Antibody mutations against LYR motif-containing protein 5A

An arginine stands out from a helix of LYR motif-containing protein 5A, from leotiomyceta, with a tyrosine and a phenylalanine nearby. The binder designed for this site is an antibody Fv. All structures and binding effects here are computed, and only experiments could confirm them.

Target sequence: MSSSTSLRHQVIRIYKELLYLGREYPLGYDYFRPRLHKAFSSKANLTSETEIKKGIESAEYVKKEIEALYYLKRYRALKQRYSTPQ

Starting design: VH: EVQLLESGGGLVQPGGSLRLSCAASGFNSYGDSLSWVRQAPGKGLEWVSSIDYLFRSTYYADSVKGRFTISRDNSKNTLYLQMNSLRAEDTAVYYCARLIDDESRPLELNVVWGQGTTVTVSS VL: QAVLTQPASLSASPGASASLTCTLRSGINVGDYSIYWYQQKPGSPPQYLLRYYSDSDKQQGSGVPSRFSGSKDASANAGILLISGLQSEDEADYYCMIFYDTDDVFGGGTKLTVL

Structure prediction before any mutation:
Amino acid sequence: MSSSTSLRHQVIRIYKELLYLGREYPLGYDYFRPRLHKAFSSKANLTSETEIKKGIESAEYVKKEIEALYYLKRYRALKQRYSTPQ
Amino acid sequence: EVQLLESGGGLVQPGGSLRLSCAASGFNSYGDSLSWVRQAPGKGLEWVSSIDYLFRSTYYADSVKGRFTISRDNSKNTLYLQMNSLRAEDTAVYYCARLIDDESRPLELNVVWGQGTTVTVSS
Amino acid sequence: QAVLTQPASLSASPGASASLTCTLRSGINVGDYSIYWYQQKPGSPPQYLLRYYSDSDKQQGSGVPSRFSGSKDASANAGILLISGLQSEDEADYYCMIFYDTDDVFGGGTKLTVL
């Protein structure tokens, strides 16, 4: 079992997580999915362990950015409801 | 408040180069795309290029691939379009735009178009 | 074949309604896309009107009157911009747009004349 095979499993896992998270992306899934696919497919032929790890770090960064965006969206929706005047 | 201001247009000969700038103020483009859209005289809108902050990716219309490069300087909140190997058909008003209306941003934010900068490619 | 097709021109009377169509190419299902609409008056940059995906997923642009609304005609594979109670200031060019693949794809535009 090679470390490259283990890293490829991590890439597939985080890709699937991002596909799931992107379903509620504010610009829509039609915006999100092709861009996610292109970002991952441009790295499909990476064989260097170092380059694969950088790709995983970039994907984890994208995940955190999406989660922060969803938090802000929910926060603003709640604030808007409670700021409605009588 | 939210503003996009283009600059760098001008007259250039075929085969020449120009760099357009778009200074953004009043917003951070998390999860957004910033785009260049052009309009040839008397014609419709044509998308040229976009940059996406989330994916850190750039996208190009087929008509400009290999000749144009979109980039961003986050410290200056400025978008650039480097245009090389210019052709007569690249003659247009070039707009910088944020093309979404997004509830995840403050209520006052909306889709923003710049005023445009004119590029003329003529011998 | 163009991804989005709009009629080049449309005329309507003041007070009437105009229905502007944005037809997607065969093989691209209108039901899968948010349709964005922009208005452009001569000498000015475009301005955002609205986005329509479904009745539960749509957005009116800031300051855009409610007489502007979006819909879809699935049988025609088209997005629709409806302008009711037409006013002379509605005379403009109207563009639809979708995010298709990784492109921001615009229609060719419709010139609306209010007679």
């Amino acid at each position: 079992m090679s470390s490259s095979t283990s890293l490829r499993h991590q890439v597939i896992r985080i890709y699937k997580e991002l596909l799931y998270l992107g379903r509620e992306y504010p610009l829509g899934y039609d915006y999100f999915r092709p861009r996610l696919h292109k970002a991952f497919s441009s790295k499909a032929n990476l064989t260097s362990e170092t380059e694969i790890k950088k790709g995983i770090e970039s994907a984890e960064y994208v995940k955190k950015e999406i989660e922060a965006l969803y938090y802000l969206k929910r926060y603003r929706a709640l604030k808007q409801r409670y700021s409605t005047p009588q | 408040e939210v503003q996009l201001l283009e600059s760098g247009g001008g007259l250039v000969q075929p085969g020449g180069s120009l760099r357009l700038s778009c200074a953004a103020s009043g917003f951070n483009s998390y999860g957004d795309s910033l785009s260049w859209v052009r309009q040839a005289p008397g014609k419709g809108l044509e998308w040229v290029s976009s940059i996406d902050y989330l994916f850190r990716s750039t996208y190009y219309a087929d008509s400009v691939k290999g000749r144009f490069t979109i980039s961003r300087d986050n410290s200056k909140n400025t978008l650039y379009l480097q245009m090389n190997s210019l052709r007569a058909e690249d003659t247009a008003v070039y707009y910088c735009a944020r093309l979404i209306d997004d509830e995840s941003r403050p209520l006052e934010l909306n889709v923003v178009w710049g005023q445009g900068t004119t590029v003329t490619v003529s011998s | 074949q163009a991804v989005l097709t709009q009629p080049a021109s449309l005329s309507a009377s003041p007070g009437a309604s105009a229905s502007l169509t944005c037809t997607l190419r065969s093989g691209i299902n209108v039901g899968d896309y948010s349709i964005y609409w922009y208005q452009q008056k001569p000498g000015s940059p475009p301005q955002y009107l609205l986005r329509y995906y479904s009745d539960s997923d749509k957005q009116q642009g800031s300051g855009v009157p409610s007489r502007f609304s979006g819909s879809k005609d699935a049988s025609a594979n088209a997005g629709i911009l409806l302008i009711s109670g037409l006013q002379s200031e509605d005379e403009a060019d109207y563009y639809c747009m979708i995010f298709y693949d990784t492109d921001d794809v615009f229609g060719g535009g419709t010139k609306l004349t209010v007679l």

The prefixes H: and L: mark the binder's heavy and light chains, each numbered sequentially; target residues have no prefix. Initially, CDR-H2 rests H:L54 and H:F55 on a largely hydrophobic patch around F32, while CDR-L3 meets Y31, P34 and R35. Each round is compared with the working design, the best so far, and only improvements carry forward.

Round 1. Suppose H:Y59W/H:D102M were introduced. What would happen to binding?

Result: Probably little change. In CDR-H2, tryptophan lies against R35 and K38 as tyrosine does. In CDR-H3, methionine trades a glancing contact with P26 for packing on L69 and a backbone hydrogen bond to R76. These contacts bring no clear net benefit, so the starting design stays.

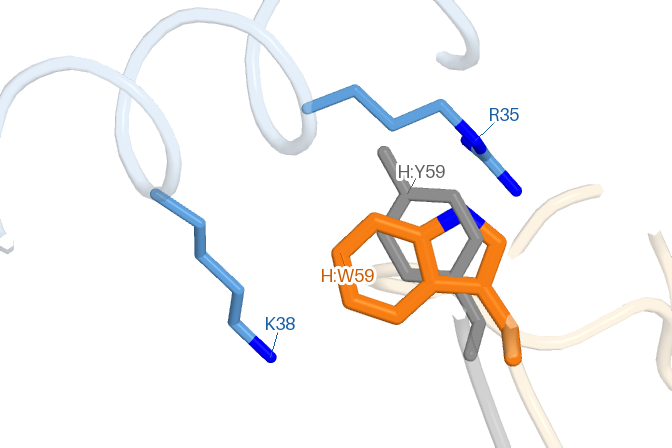
H:Y59W beside R35 and K38, with the old side chain gray, the new one orange and target residues blue. In every panel, a dashed line is a polar contact in that particular model; the discussion ignores those that don't recur across predictions.

Round 2. True or false: H:D32L/H:P106G changes binding very little.

Result: False; predicted binding improves, and both mutations are kept. Neither residue at H:32, in CDR-H1, holds a steady target contact here. In CDR-H3, proline only grazes R76, whereas glycine makes a backbone hydrogen bond to it. A more flexible loop may help, but neither mutation is tested alone.

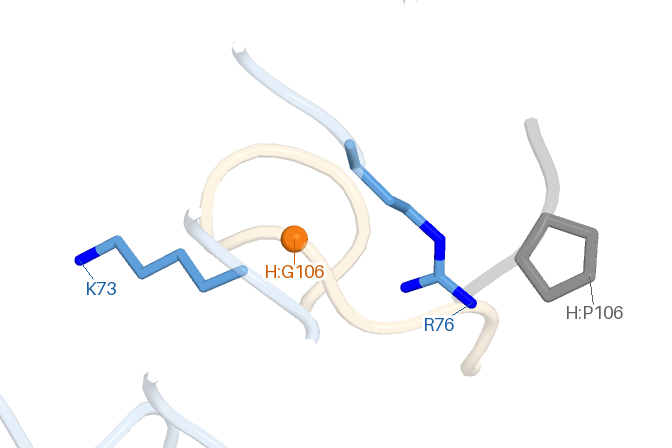
H:P106G near K73 and R76, with the old binder laid onto the new pose.

Round 3. Assess whether H:D52N damages binding.

Result: It does; modelled binding suffers. Asparagine preserves this CDR-H2 position's hydrogen bond to Y31 but not its packing there, and H:L54 loses F32. The side chains are similar in size, so aspartate's charge may matter, perhaps because R35 is close.

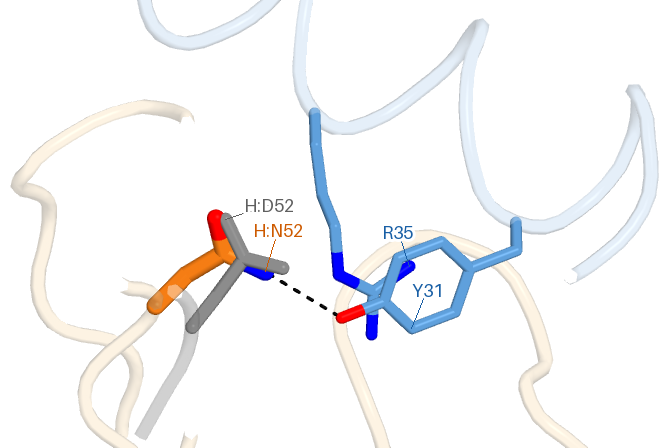
H:D52N beside Y31 and R35.

Round 4. Is H:S33D a gain or a loss for binding, in your view?

Result: Seemingly neither; the prediction is a wash. Serine in CDR-H1 just brushes Y31, while aspartate hydrogen bonds to it, and H:D102 gains contact with L27. Stripping water from a charged group may offset the new bond. Serine stays.

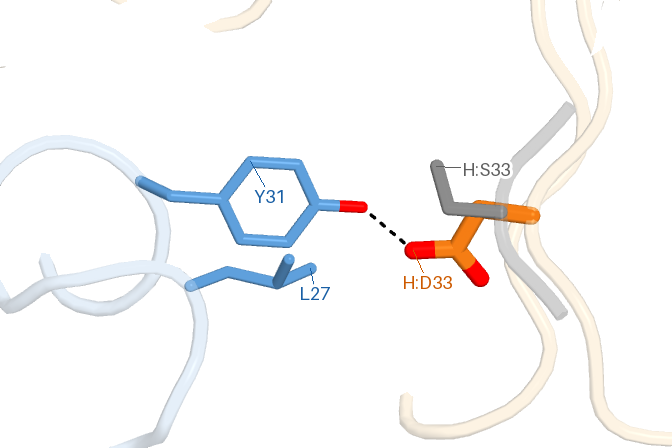
H:S33D with L27 and Y31.

Round 5. Is L:S34H better, worse, or the same as the working design?

Result: Better, by prediction, and it is carried forward. Histidine retains this CDR-L1 position's backbone hydrogen bond to D30 and adds further hydrogen bonding and packing there. Its ring, which reaches farther than serine and can donate a hydrogen bond, plausibly suits the carboxylate.

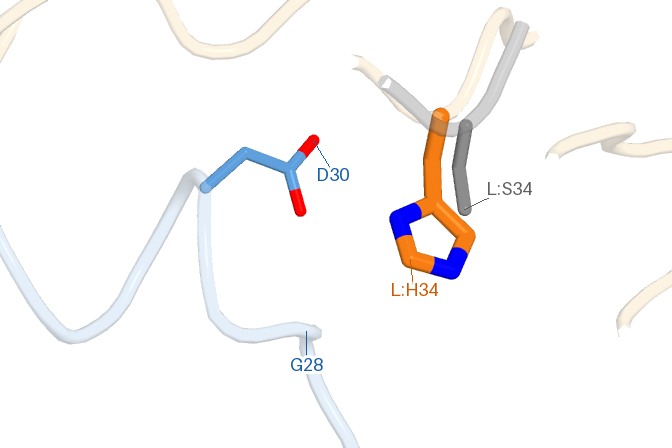
L:S34H next to G28 and D30.

Round 6. What is your verdict on L:D104S: a help, a hindrance, or neither?

Result: Neither, really, as modelled. Serine gives up the salt bridge from CDR-L3 to R35 and finds no stable replacement contact. That bridge appears dispensable, though the working design keeps aspartate.

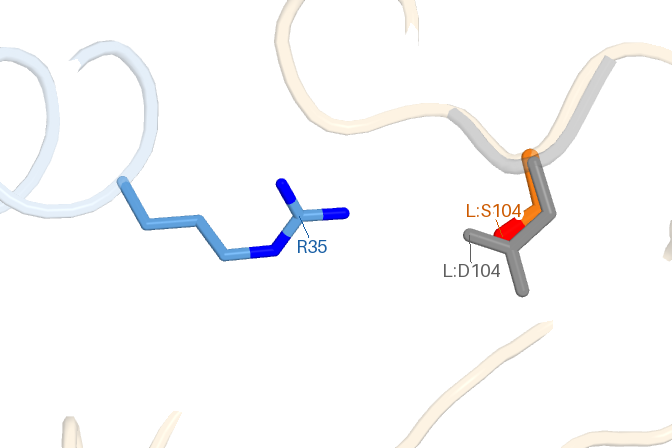
L:D104S near R35.

Round 7. Suppose H:F55N were introduced. How would binding respond?

Result: It is predicted to weaken greatly. Phenylalanine nestles against F32, R35 and L36. The asparagine variant cannot be placed reliably, so its contacts are unknown, but a small polar amide is probably a poor match for this greasy patch.

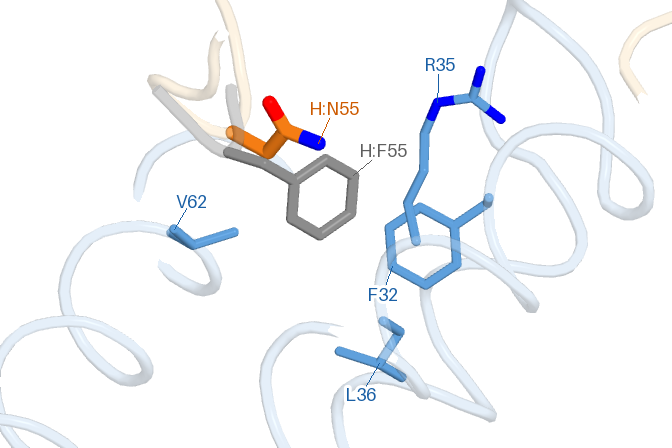
H:F55N with F32, R35, L36 and V62.

Round 8. True or false: H:F55M leaves binding nearly unchanged.

Result: False; computed binding deteriorates. Methionine retains F32 and R35 but exchanges L36 for Y25. Neighbouring H:L54 loses F32 and V62, L:T102 loses P34, and H:K65 approaches the similarly charged K38. A flexible hydrophobic chain seems only a partial substitute for the ring.

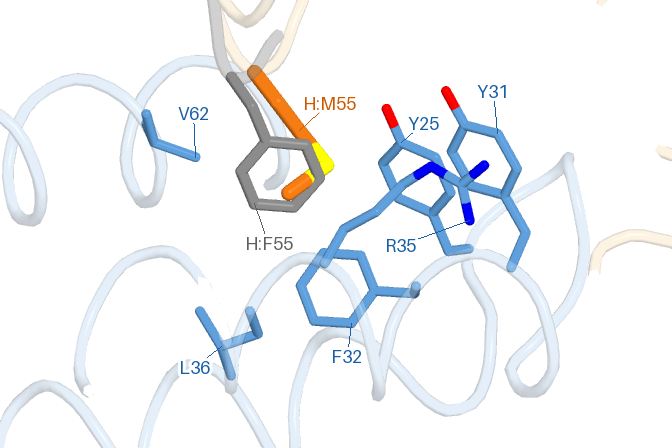
H:F55M among Y25, Y31, F32, R35, L36 and V62.

Round 9. Assess whether L:F99V harms binding.

Result: It does; binding is expected to suffer. Valine in CDR-L3 still touches Y31, and H:I100 joins it there, but valine offers less surface than phenylalanine, which may explain the loss. The L:D104 salt bridge also disappears, although round 6 argues against that as the cause.

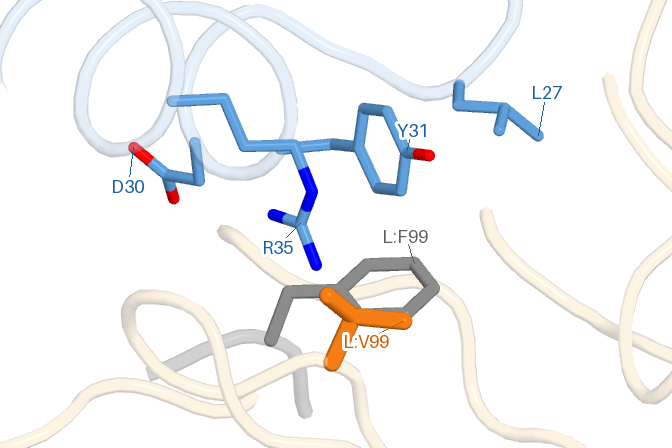
L:F99V with L27, D30, Y31 and R35.

Round 10. Would you call H:D52Y/L:T102Q a gain or a loss?

Result: A large predicted loss. Tyrosine still packs against Y31 but moves its hydrogen bond to R35, which it also leans on. Glutamine in CDR-L3 keeps only K38, giving up threonine's contacts with P34 and R35. Despite some new contacts nearby, H:L54 parts from V62, E65 and I66. The bulky tyrosine may displace CDR-H2, but either mutation could be responsible.

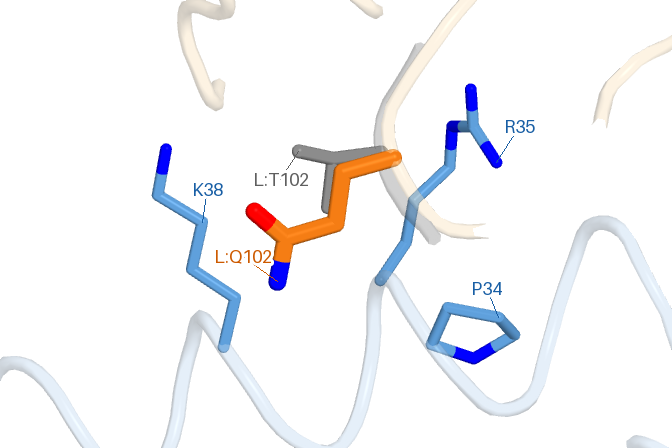
L:T102Q beside P34, R35 and K38.

Round 11. Is H:D52I better, worse, or the same as the working design?

Result: Worse, as computed. Isoleucine cannot supply aspartate's hydrogen bond to Y31 and rests on R35 instead. L:H34 also loses its hydrogen bonds to D30, and H:L54 loses I66. Together with round 3, this suggests a need for a small acidic side chain.

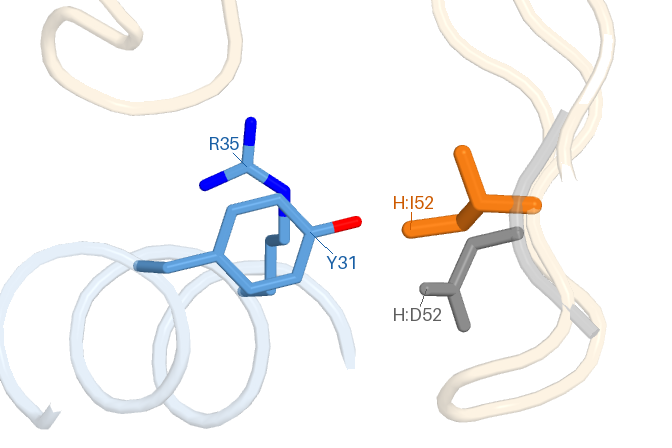
H:D52I next to Y31 and R35.

Round 12. Could you give a verdict on H:F55Y/H:R56K: help, hindrance, or neither?

Result: A severe hindrance, by prediction. Tyrosine keeps phenylalanine's packing partners and adds a hydrogen bond to the F32 backbone, while lysine, next along CDR-H2, lies against Y61 as arginine does. The contacts do not explain the drop, and the two mutations' effects cannot be separated.

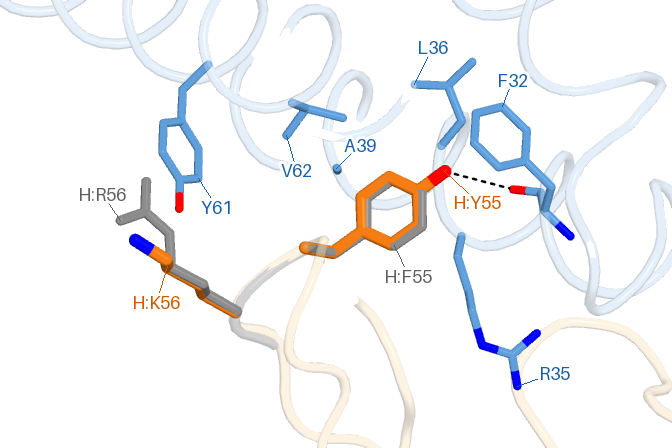
H:F55Y/H:R56K with F32, R35, L36, A39, Y61 and V62.

Round 13. Suppose the binder carried L:T102R. What would happen to binding?

Result: It would be expected to weaken. Arginine preserves the P34 and K38 contacts and the backbone hydrogen bond to R35, but stops packing on R35 and puts a positive charge beside K38. Repulsion and a poorer fit may outweigh a new salt bridge between H:R105 and E65.

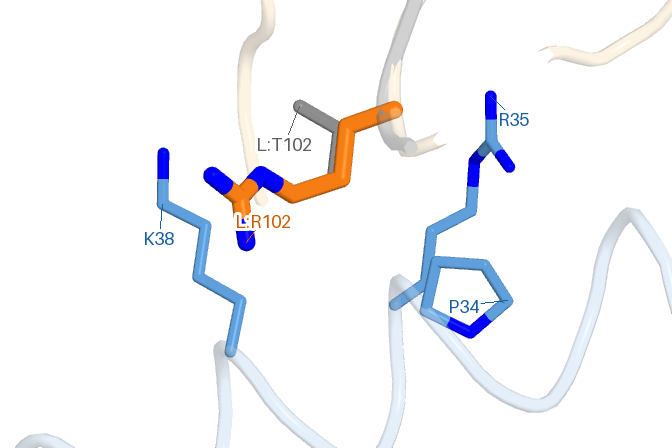
L:T102R near P34, R35 and K38.

Round 14. True or false: L:F99E makes very little difference to binding.

Result: False; modelled binding declines. Glutamate still contacts Y31 and even forms a salt bridge with R35, while H:D52 stops packing on Y31. As with valine, the likely cost is removing an aromatic ring from beside that tyrosine.

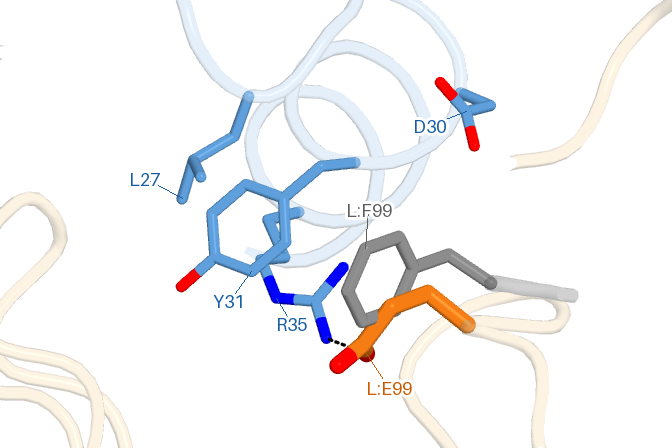
L:F99E among L27, D30, Y31 and R35.

Round 15. Assess whether H:Y59A damages binding.

Result: It does; predicted binding suffers. Tyrosine lies against R35, whereas alanine makes no lasting target contact. Tryptophan is tolerated in the round 1 pair, which fits the idea that a broad ring is useful here.

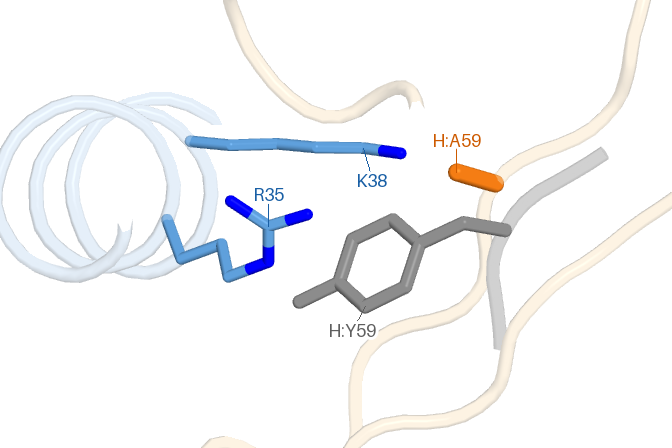
H:Y59A with R35 and K38.

Round 16. In your view, is H:L99F a gain or a loss?

Result: A predicted gain, and it is kept. Leucine in CDR-H3 has no consistent target contact, but phenylalanine reaches L27, taking over from H:I100. Elsewhere H:F55 gains V62, H:D101 gains P26 and H:R56 hydrogen bonds to Y61, while the L:D104 salt bridge goes. The larger ring probably covers the hydrophobic L27 more fully.

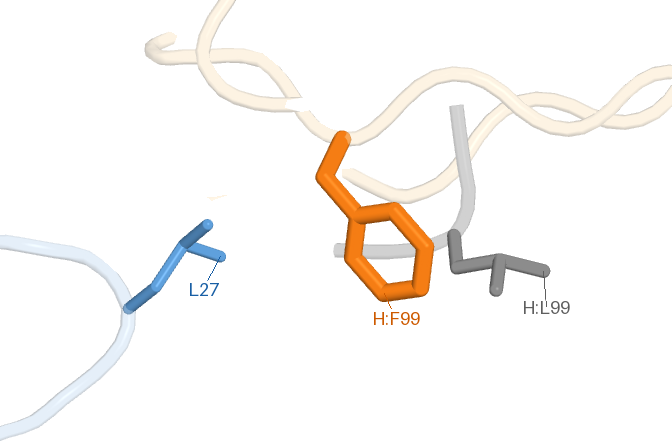
H:L99F beside L27, with the old binder laid onto the new pose.

The best design overall carries H:D32L/H:L99F/H:P106G/L:S34H. Its predicted binding is far better than that of the start, with moderate confidence in the modelled interface.

Final design: VH: EVQLLESGGGLVQPGGSLRLSCAASGFNSYGLSLSWVRQAPGKGLEWVSSIDYLFRSTYYADSVKGRFTISRDNSKNTLYLQMNSLRAEDTAVYYCARFIDDESRGLELNVVWGQGTTVTVSS VL: QAVLTQPASLSASPGASASLTCTLRSGINVGDYHIYWYQQKPGSPPQYLLRYYSDSDKQQGSGVPSRFSGSKDASANAGILLISGLQSEDEADYYCMIFYDTDDVFGGGTKLTVL

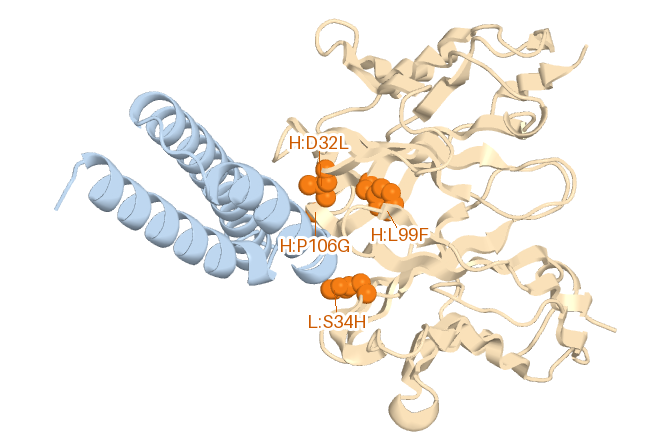
The whole final complex, with the target pale blue, the binder pale orange and side chains that differ from the start as orange spheres.

Against this target, the predictions favor a hydrophobic centre, with H:L54 and a phenylalanine at H:55 on the patch around F32. They favor aspartate at H:52 and phenylalanine at L:99 for Y31, and an aromatic ring at H:59 with a compact threonine at L:102 for R35. Phenylalanine at H:99 suits L27, and histidine at L:34 suits D30. Leucine at H:32 and glycine at H:106 are supported as a pair; in the final model the leucine touches P26 and L27, and CDR-H3 engages K73 and R76.

The predictions disfavor replacing the rings at H:55, H:59 or L:99 with nonaromatic side chains, removing the acid at H:52, or placing a positive charge beside K38. An added hydrogen bond or salt bridge does not by itself promise better predicted binding.